User: The target is a bacterial DUF433 domain-containing protein.

Target sequence: MTIVESTQEVPLTVTPDGTIRITGSRVSLDSVIYHYRHGATAEEIALRFPGLRLADIHSCISYCLNHQEEVDDYLANRERSAAALRERISTDPLQQQGVNEMRERIKARQADCGEMP

Starting binder: GISEKQMDIVLNLAQYFMERKGAPFEVINKLYAADDDKEKGLRAIREIYKSGYLPPEVVYYVKENYPEILQQ

Co-folded model of the target and the binder:
């Protein structure tokens, strides 16, 4: 074994639905990269995700820096799927009816409590 | 009913939306603690749902595909 290895494994696993996780945890690459891109240090990320090893966080950040286009494409695909789901909710009258009924129950409770001024 | 792979999809979806909506750290950590254990995942989803922090997108998906999850 040499002191310096020319390669190392990236601690990322792709799940069947296409989510990229940090290997050995349920924390996603999305989560680590989101905090990193919003200014968090690896140490701050480790505090937020105590199940992650600091070395794995650094490996994820390095991967992102070396593969920015691929990571951006991955995140865009995730957002596209999320937007499609939001659209189905907003255009499904049966599902909107359930949301509206809960909203009306909340309003009714607030009116009963808040009308006493 | 739900398989481990199907539960993993639900958990990944919940994590995605909860992070974007700024869910409290204590609440979202219930998802991370589930590991690959289907029963822990089910408990986590139900607890988050009862707390009011399960995003509507996730509630819709679960009710459409695995309605029994939220009946407890």
């Amino acid at each position: 074994m040499t002191i310096v290895e020319s390669t190392q494994e990236v601690p990322l696993t792709v799940t069947p639905d296409g989510t990229i996780r940090i290997t050995g945890s349920r924390v996603s690459l999305d989560s680590v990269i989101y905090h990193y891109r919003h200014g968090a240090t690896a140490e701050e990320i480790a505090l937020r995700f105590p199940g992650l090893r600091l070395a794995d966080i650094h490996s994820c950040i390095s991967y992102c820096l070396n593969h920015q286009e691929e990571v951006d494409d991955y995140l865009a695909n995730r957002e596209r799927s999320a937007a499609a789901l939001r659209e189905r909710i907003s255009t499904d009258p049966l599902q909107q009816q359930g949301v509206n009924e809960m909203r009306e129950r909340i309003k009714a409770r607030q009116a009963d409590c808040g009308e006493m001024p | 009913g739900i398989s481990e792979k199907q539960m993993d999809i639900v958990l990944n979806l919940a994590q995605y939306f909860m992070e974007r909506k700024g869910a409290p750290f204590e609440v979202i950590n219930k998802l991370y603690a589930a590991d690959d254990d289907k029963e822990k995942g089910l408990r986590a989803i139900r607890e988050i749902y009862k707390s009011g922090y399960l995003p509507p997108e996730v509630v819709y998906y679960v009710k459409e595909n695995y309605p029994e999850i939220l009946q407890q």

All complexes here are computer models, so the structures and binding outcomes are predictions rather than measurements.

What does Ile28→Arg do in the binder?

Reply: It is predicted to bind better, and becomes the current lead. Ile28 has no stable contact with the target, whereas arginine lies against target Arg48 despite their shared positive charge. Binder Glu19 also trades a hydrogen bond to target Ser31 for one to His35, and binder Gln15 gains contacts with target Val27 and the Ser28 backbone. These gains may outweigh the repulsion.

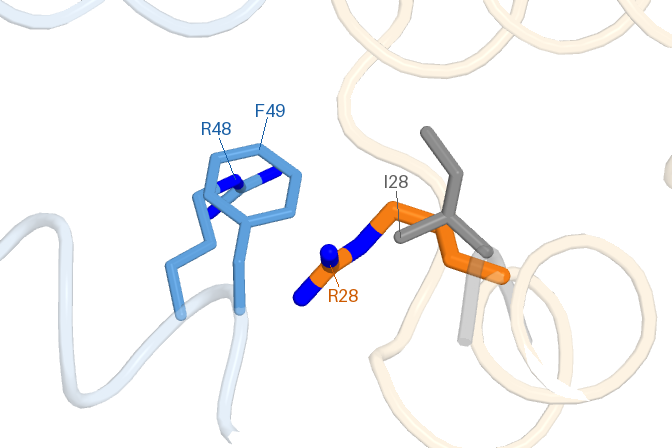
Ile28→Arg near target Arg48 and Phe49, with the old side chain gray, the new one orange and target residues blue. Here and below, any dashes link polar atoms that lie close in one sampled model; a bond that most other predictions lack is treated as absent in the text.

User: What about Tyr16→Glu?

Reply: The predicted effect is strongly negative. In the binder's first helix, Tyr16 rests against target Asp30, Arg78 and Ala82 and hydrogen-bonds to Glu79. The variant cannot be placed reliably, plausibly because glutamate removes the ring and brings negative charge near acidic residues.

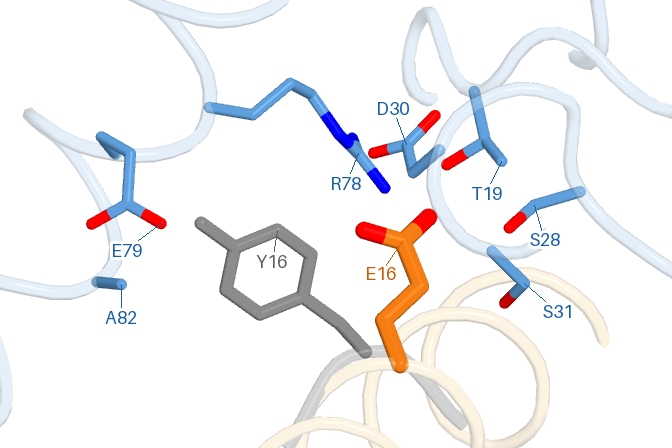
Tyr16→Glu laid onto the earlier pose, near target Asp30, Arg78, Glu79 and Ala82.

User: And Arg20→Glu?

Reply: Predicted binding is about the same, so the current lead keeps arginine. Contact with target Tyr34 gives way to a salt bridge with target Arg86, but the glutamate also sits near target Glu79. Gains and costs may cancel.

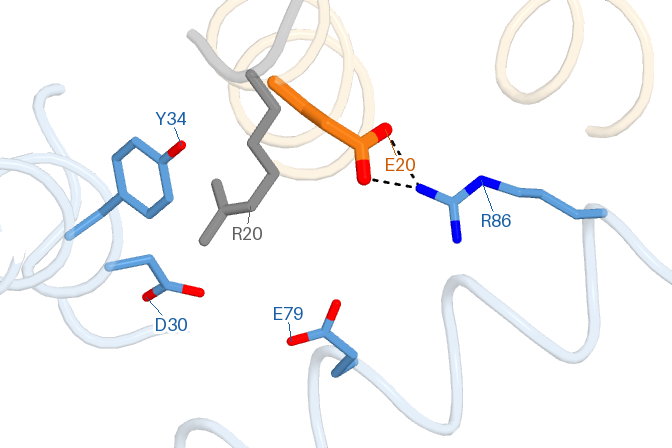
Arg20→Glu with target Tyr34, Glu79 and Arg86.

User: How does Asp35→Lys fare?

Reply: Its predicted effect is neutral, and it is not kept. Either residue in this binder loop hydrogen-bonds to target Arg26 through its backbone, which probably explains why reversing the side chain's charge matters little.

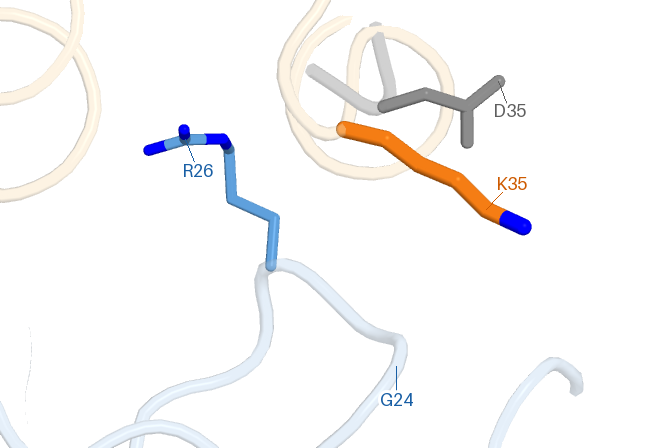
Asp35→Lys with target Gly24 and Arg26.

User: What if Tyr16→Trp, Phe17→Tyr and Glu19→Tyr come together?

Reply: This variant is expected to be a much weaker binder, and has no dependable pose. In the current lead, Tyr16 and Phe17 meet the target helix around Ala82, while Glu19 bonds with target His35 and Arg48. Bulkier residues may crowd this face, and the salt bridge is no longer possible, but no single change can be blamed.

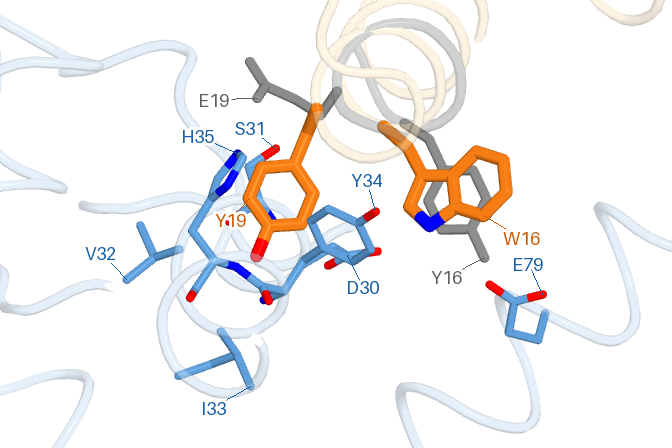
Tyr16→Trp and Glu19→Tyr laid onto the earlier pose, near target Asp30, His35 and Glu79.

User: What about Arg20→Ile, Glu57→Asp and Tyr60→Lys?

Reply: Together they are predicted to diminish binding sharply, leaving the binder's placement uncertain. Glu57 and Tyr60, on its fourth helix, normally cover target Leu85 and Ile89. A shorter acid might miss the salt bridge to target Arg86, lysine could repel target Arg88, and isoleucine might not reach target Tyr34.

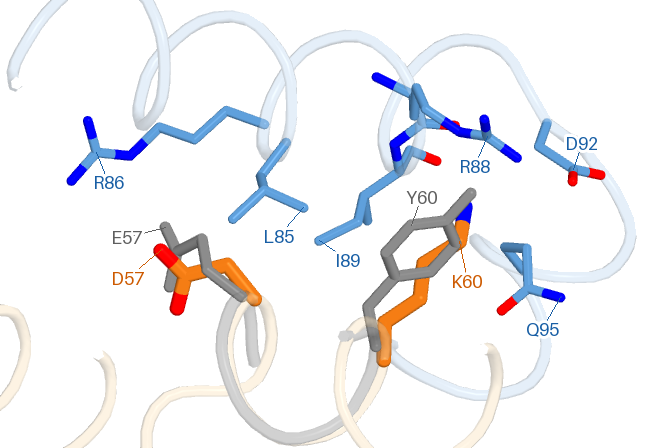
Tyr60→Lys and Glu57→Asp laid onto the earlier pose, near target Leu85, Arg86, Arg88 and Ile89.

User: And Asp35→Tyr, Gly52→Leu and Tyr60→Gln?

Reply: This combination is predicted to bind far worse, with no trustworthy model of the complex. Glutamine removes the ring that lies on target Leu85 and Ile89. Binder Gly52 only grazes target Ile106 and Arg109, though its loop may need glycine's flexibility. Neither effect can be separated from the change at 35.

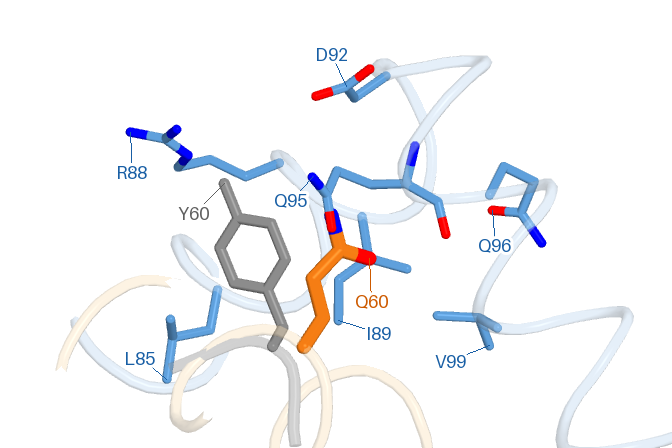
Tyr60→Gln laid onto the earlier pose, near target Leu85, Arg88, Ile89 and Gln95.

User: What happens with Asp8→Asn, Arg20→Glu and Arg28→Lys?

Reply: The predicted effect is very negative. Binder Asp8 forms salt bridges with target Arg21 and Arg26, while neutral asparagine offers only a hydrogen bond to Arg26. Binder Lys28 loses touch with target Arg48. Since Arg20→Glu alone is neutral, the other changes are likelier causes.

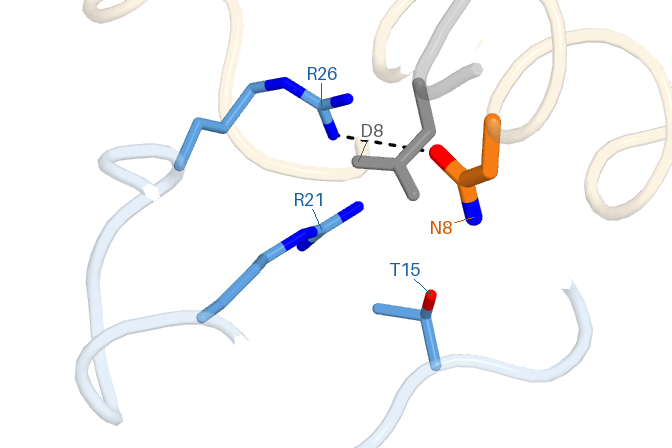
Asp8→Asn with target Thr15, Arg21 and Arg26.

User: How about Arg28→Trp, Gly52→Tyr and Glu64→His?

Reply: A much weaker binder is expected. The changes remove the arginine beside target Arg48 and the acid paired with target Arg88, and add bulk to a loop. Without a reliable pose, the new contacts are unknown.

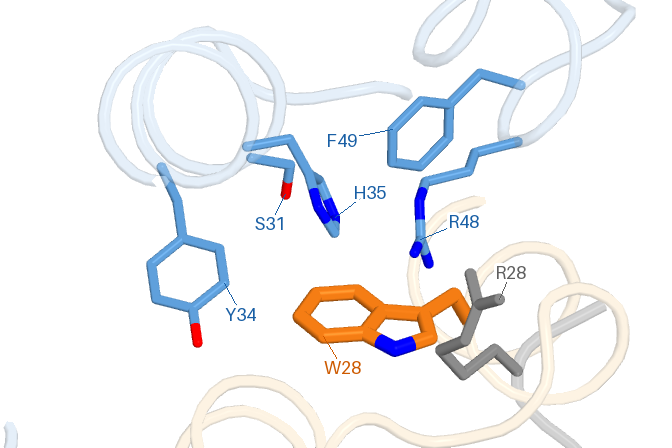
Arg28→Trp with target His35, Arg48 and Phe49.

User: What do Asp8→Glu, Asp36→Glu and Tyr49→Phe do?

Reply: They are predicted to diminish binding greatly, though each is chemically conservative. Binder Glu8 retains the salt bridges to target Arg21 and Arg26, but binder Glu36 loses its own, suggesting that length matters in this loop. In the binder's third helix, Phe49 also drops tyrosine's contact with target Met102.

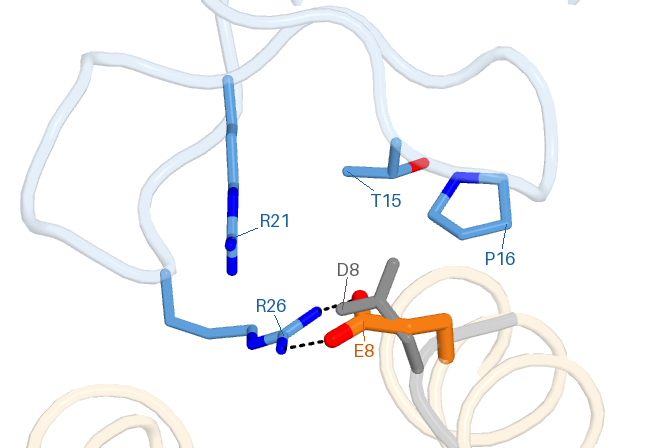
Asp8→Glu with target Thr15, Pro16, Arg21 and Arg26.

User: And Leu11→Met, Arg28→Ile and Leu42→Ile?

Reply: This variant is predicted to bind worse. Methionine keeps leucine's contact with target Arg26, and binder position 42 stays off the interface. Restoring Ile28 undoes the earlier favorable change and gives up target Arg48. The binder also shifts, and its Gln15 loses hydrogen bonds to target Ser28.

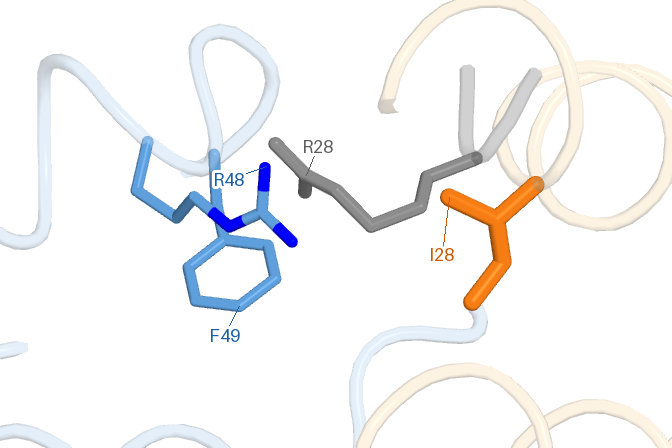
Arg28→Ile with target Arg48 and Phe49.

User: What about Phe17→Asp?

Reply: Its predicted effect is severely negative, and no convincing pose emerges. Binder Phe17 covers target Ala82 and Leu85. A small charged group is probably a poor partner for that nonpolar patch, since burying it means shedding water with little compensation.

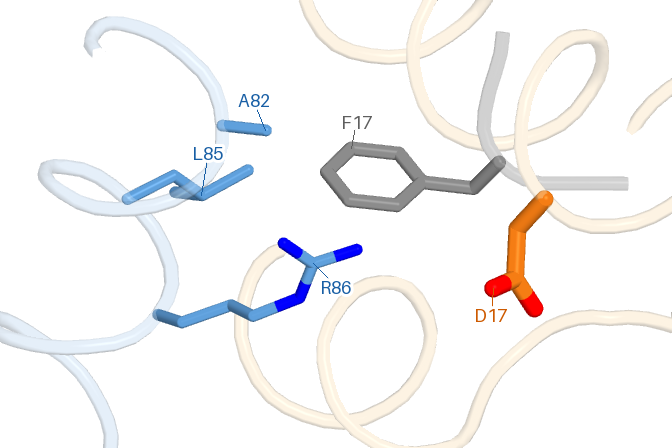
Phe17→Asp laid onto the earlier pose, near target Ala82, Leu85 and Arg86.

User: What does Arg28→Trp do alone?

Reply: It is expected to give a weaker binder. Despite its size, tryptophan makes no lasting contact to replace the one with target Arg48. Binder Glu19 also parts from target Phe49, and binder Arg20 from target Tyr34. The drop is milder than when Gly52→Tyr and Glu64→His accompany it, suggesting that pair adds harm.

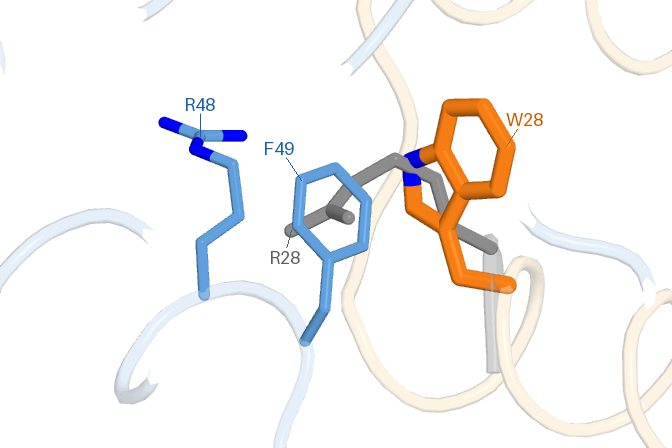
Arg28→Trp with target Arg48 and Phe49.

User: How do Arg28→Ser, Tyr60→Phe and Val62→Ile fare?

Reply: They are predicted to boost binding, and all enter the current lead. Binder Phe60 keeps the ring's contacts with target Leu85, Arg88, Ile89 and Gln95 and adds Asp92, so the hydroxyl seems dispensable. Binder Ser28 lets go of target Arg48, but binder Phe25 moves against it. Binder position 62 has no stable target contact either way. The credit belongs to the combination.

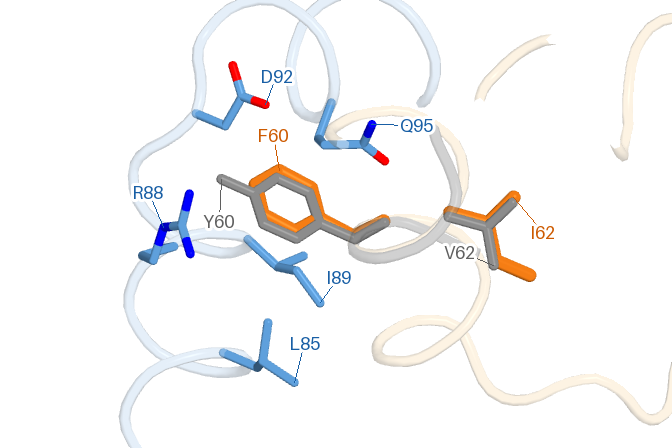
Tyr60→Phe and Val62→Ile with target Leu85, Arg88, Ile89, Asp92 and Gln95.

User: What about Asp8→Glu, Phe25→Glu and Glu64→Gln?

Reply: This variant is predicted to bind much worse. Binder Glu25 gains a salt bridge to target Arg48, but Glu8 pairs with target Arg21 while losing Arg26, and neutral Gln64 merely brushes target Arg88. Binder Gln15 also loosens from target Ser28. The new bridge apparently cannot repay these losses.

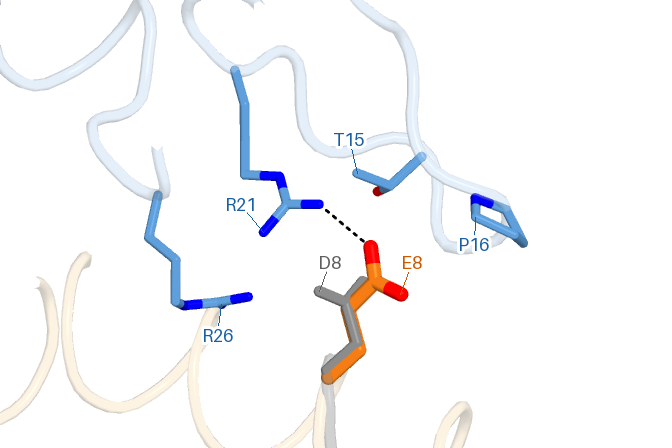
Asp8→Glu beside target Thr15, Pro16, Arg21 and Arg26.

User: And Gln15→Glu, Glu19→Asp and Ser28→Arg?

Reply: The predicted effect is positive, making this the current lead. Binder Glu15 keeps hydrogen bonds to target Ser28 and Ser31, whose hydroxyls suit a carboxylate. Binder Asp19 holds on to target His35 and Phe49 and adds a salt bridge and a backbone hydrogen bond to Arg48. Binder Arg28 bonds to that same arginine's backbone. The acid may help the positive side chains sit together, though no change is isolated here.

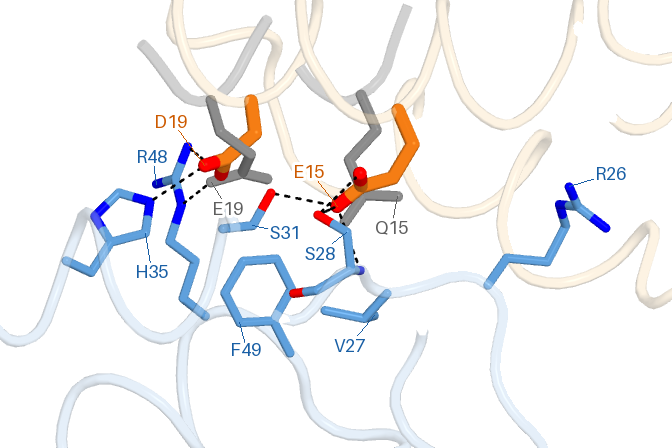
Gln15→Glu and Glu19→Asp with target Ser28, Ser31, His35, Arg48 and Phe49.

User: What does Asn12→Lys do?

Reply: It is predicted to diminish binding substantially. Binder Asn12 hydrogen-bonds to target Asp17 and Arg26. Lysine gains a salt bridge to Asp17 and a hydrogen bond to target Thr15, but loses Arg26. Binder Ile9 and Leu13 also lose their respective contacts with target Asp17 and Leu85. A compact amide, able to donate and accept hydrogen bonds, may fit better between opposite charges.

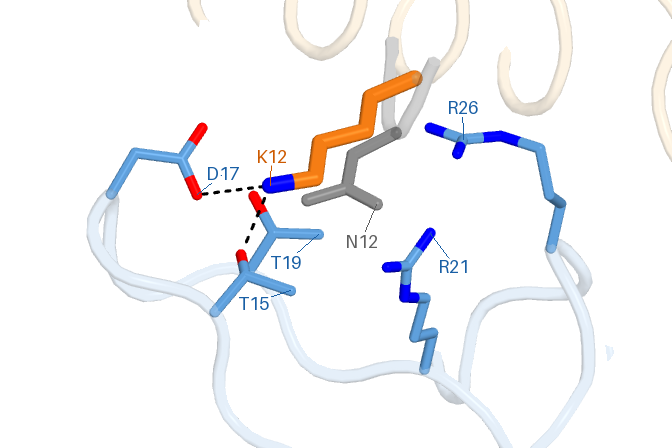
Asn12→Lys with target Thr15, Asp17, Thr19 and Arg26.

User: How about Asp8→Tyr, Asn12→Asp and Glu57→Tyr?

Reply: This is expected to be a far weaker binder. Both tyrosines touch the target, but forfeit salt bridges to its Arg21, Arg26 and Arg86. Binder Asp12 pairs with target Arg26 while sitting near the like-charged target Asp17. Lost attraction and added repulsion may both contribute.

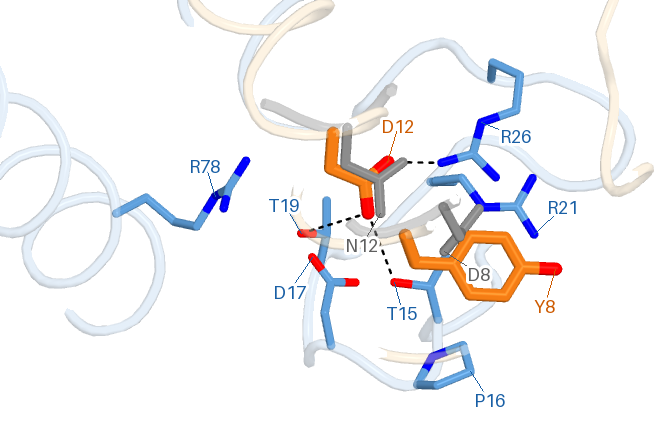
Asn12→Asp and Asp8→Tyr with target Asp17, Thr19, Arg21 and Arg26.

User: And Phe17→Trp, Arg20→Thr and Tyr32→Met?

Reply: The predicted effect is heavily negative, and the pose is unresolved. Tryptophan may be too large for the patch at target Ala82 and Leu85, threonine may fall short of target Tyr34, and methionine removes the ring against target Val27 and Phe49. Their separate shares are unknown.

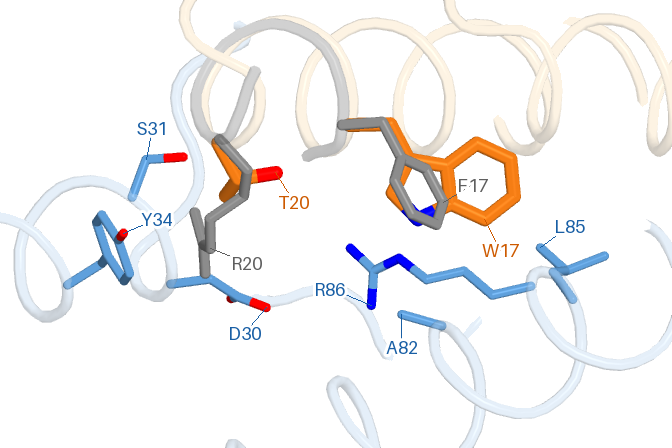
Phe17→Trp and Arg20→Thr laid onto the earlier pose, near target Tyr34, Ala82 and Leu85.

User: Which design is best overall, and what does this target want?

Reply: The best carries Gln15→Glu, Glu19→Asp, Ile28→Arg, Tyr60→Phe and Val62→Ile. It is predicted to bind far better than the start, with a confidently modeled interface.

Final binder: GISEKQMDIVLNLAEYFMDRKGAPFEVRNKLYAADDDKEKGLRAIREIYKSGYLPPEVVFYIKENYPEILQQ

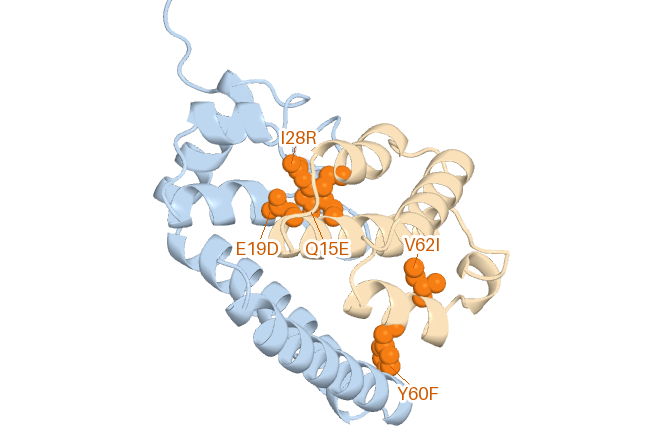
The final complex, with the target pale blue, the binder pale orange and side chains that differ from the start as orange spheres.

The predictions favor a first helix that combines polar and aromatic contacts. Binder Asp8, joined by loop residue Asp36, pairs with target Arg21 and Arg26, while binder Asn12 links target Asp17 and Arg26. Binder Glu15 and Asp19, favored as part of a combination, engage target Ser28, Ser31, His35 and Arg48. Binder Tyr16 and Phe17 supply rings around target Ala82.

On the second helix, Tyr32 covers target Val27 and Phe49. Arginine at binder position 28 is preferred to isoleucine or tryptophan, although serine appears in a favorable combination. On the fourth helix, the predictions favor a ring at 60 against target Leu85 and Ile89, flanked by glutamates at 57 and 64 for target Arg86 and Arg88.

Binder positions 20 and 35 each tolerate a charge reversal. The clearest things to avoid are acids at 16 or 17 and lysine at 12. Combined changes also argue, less directly, against enlarging the rings at 16 and 17, losing the ring at 60, or resizing or neutralizing the acids at 8, 36, 57 and 64.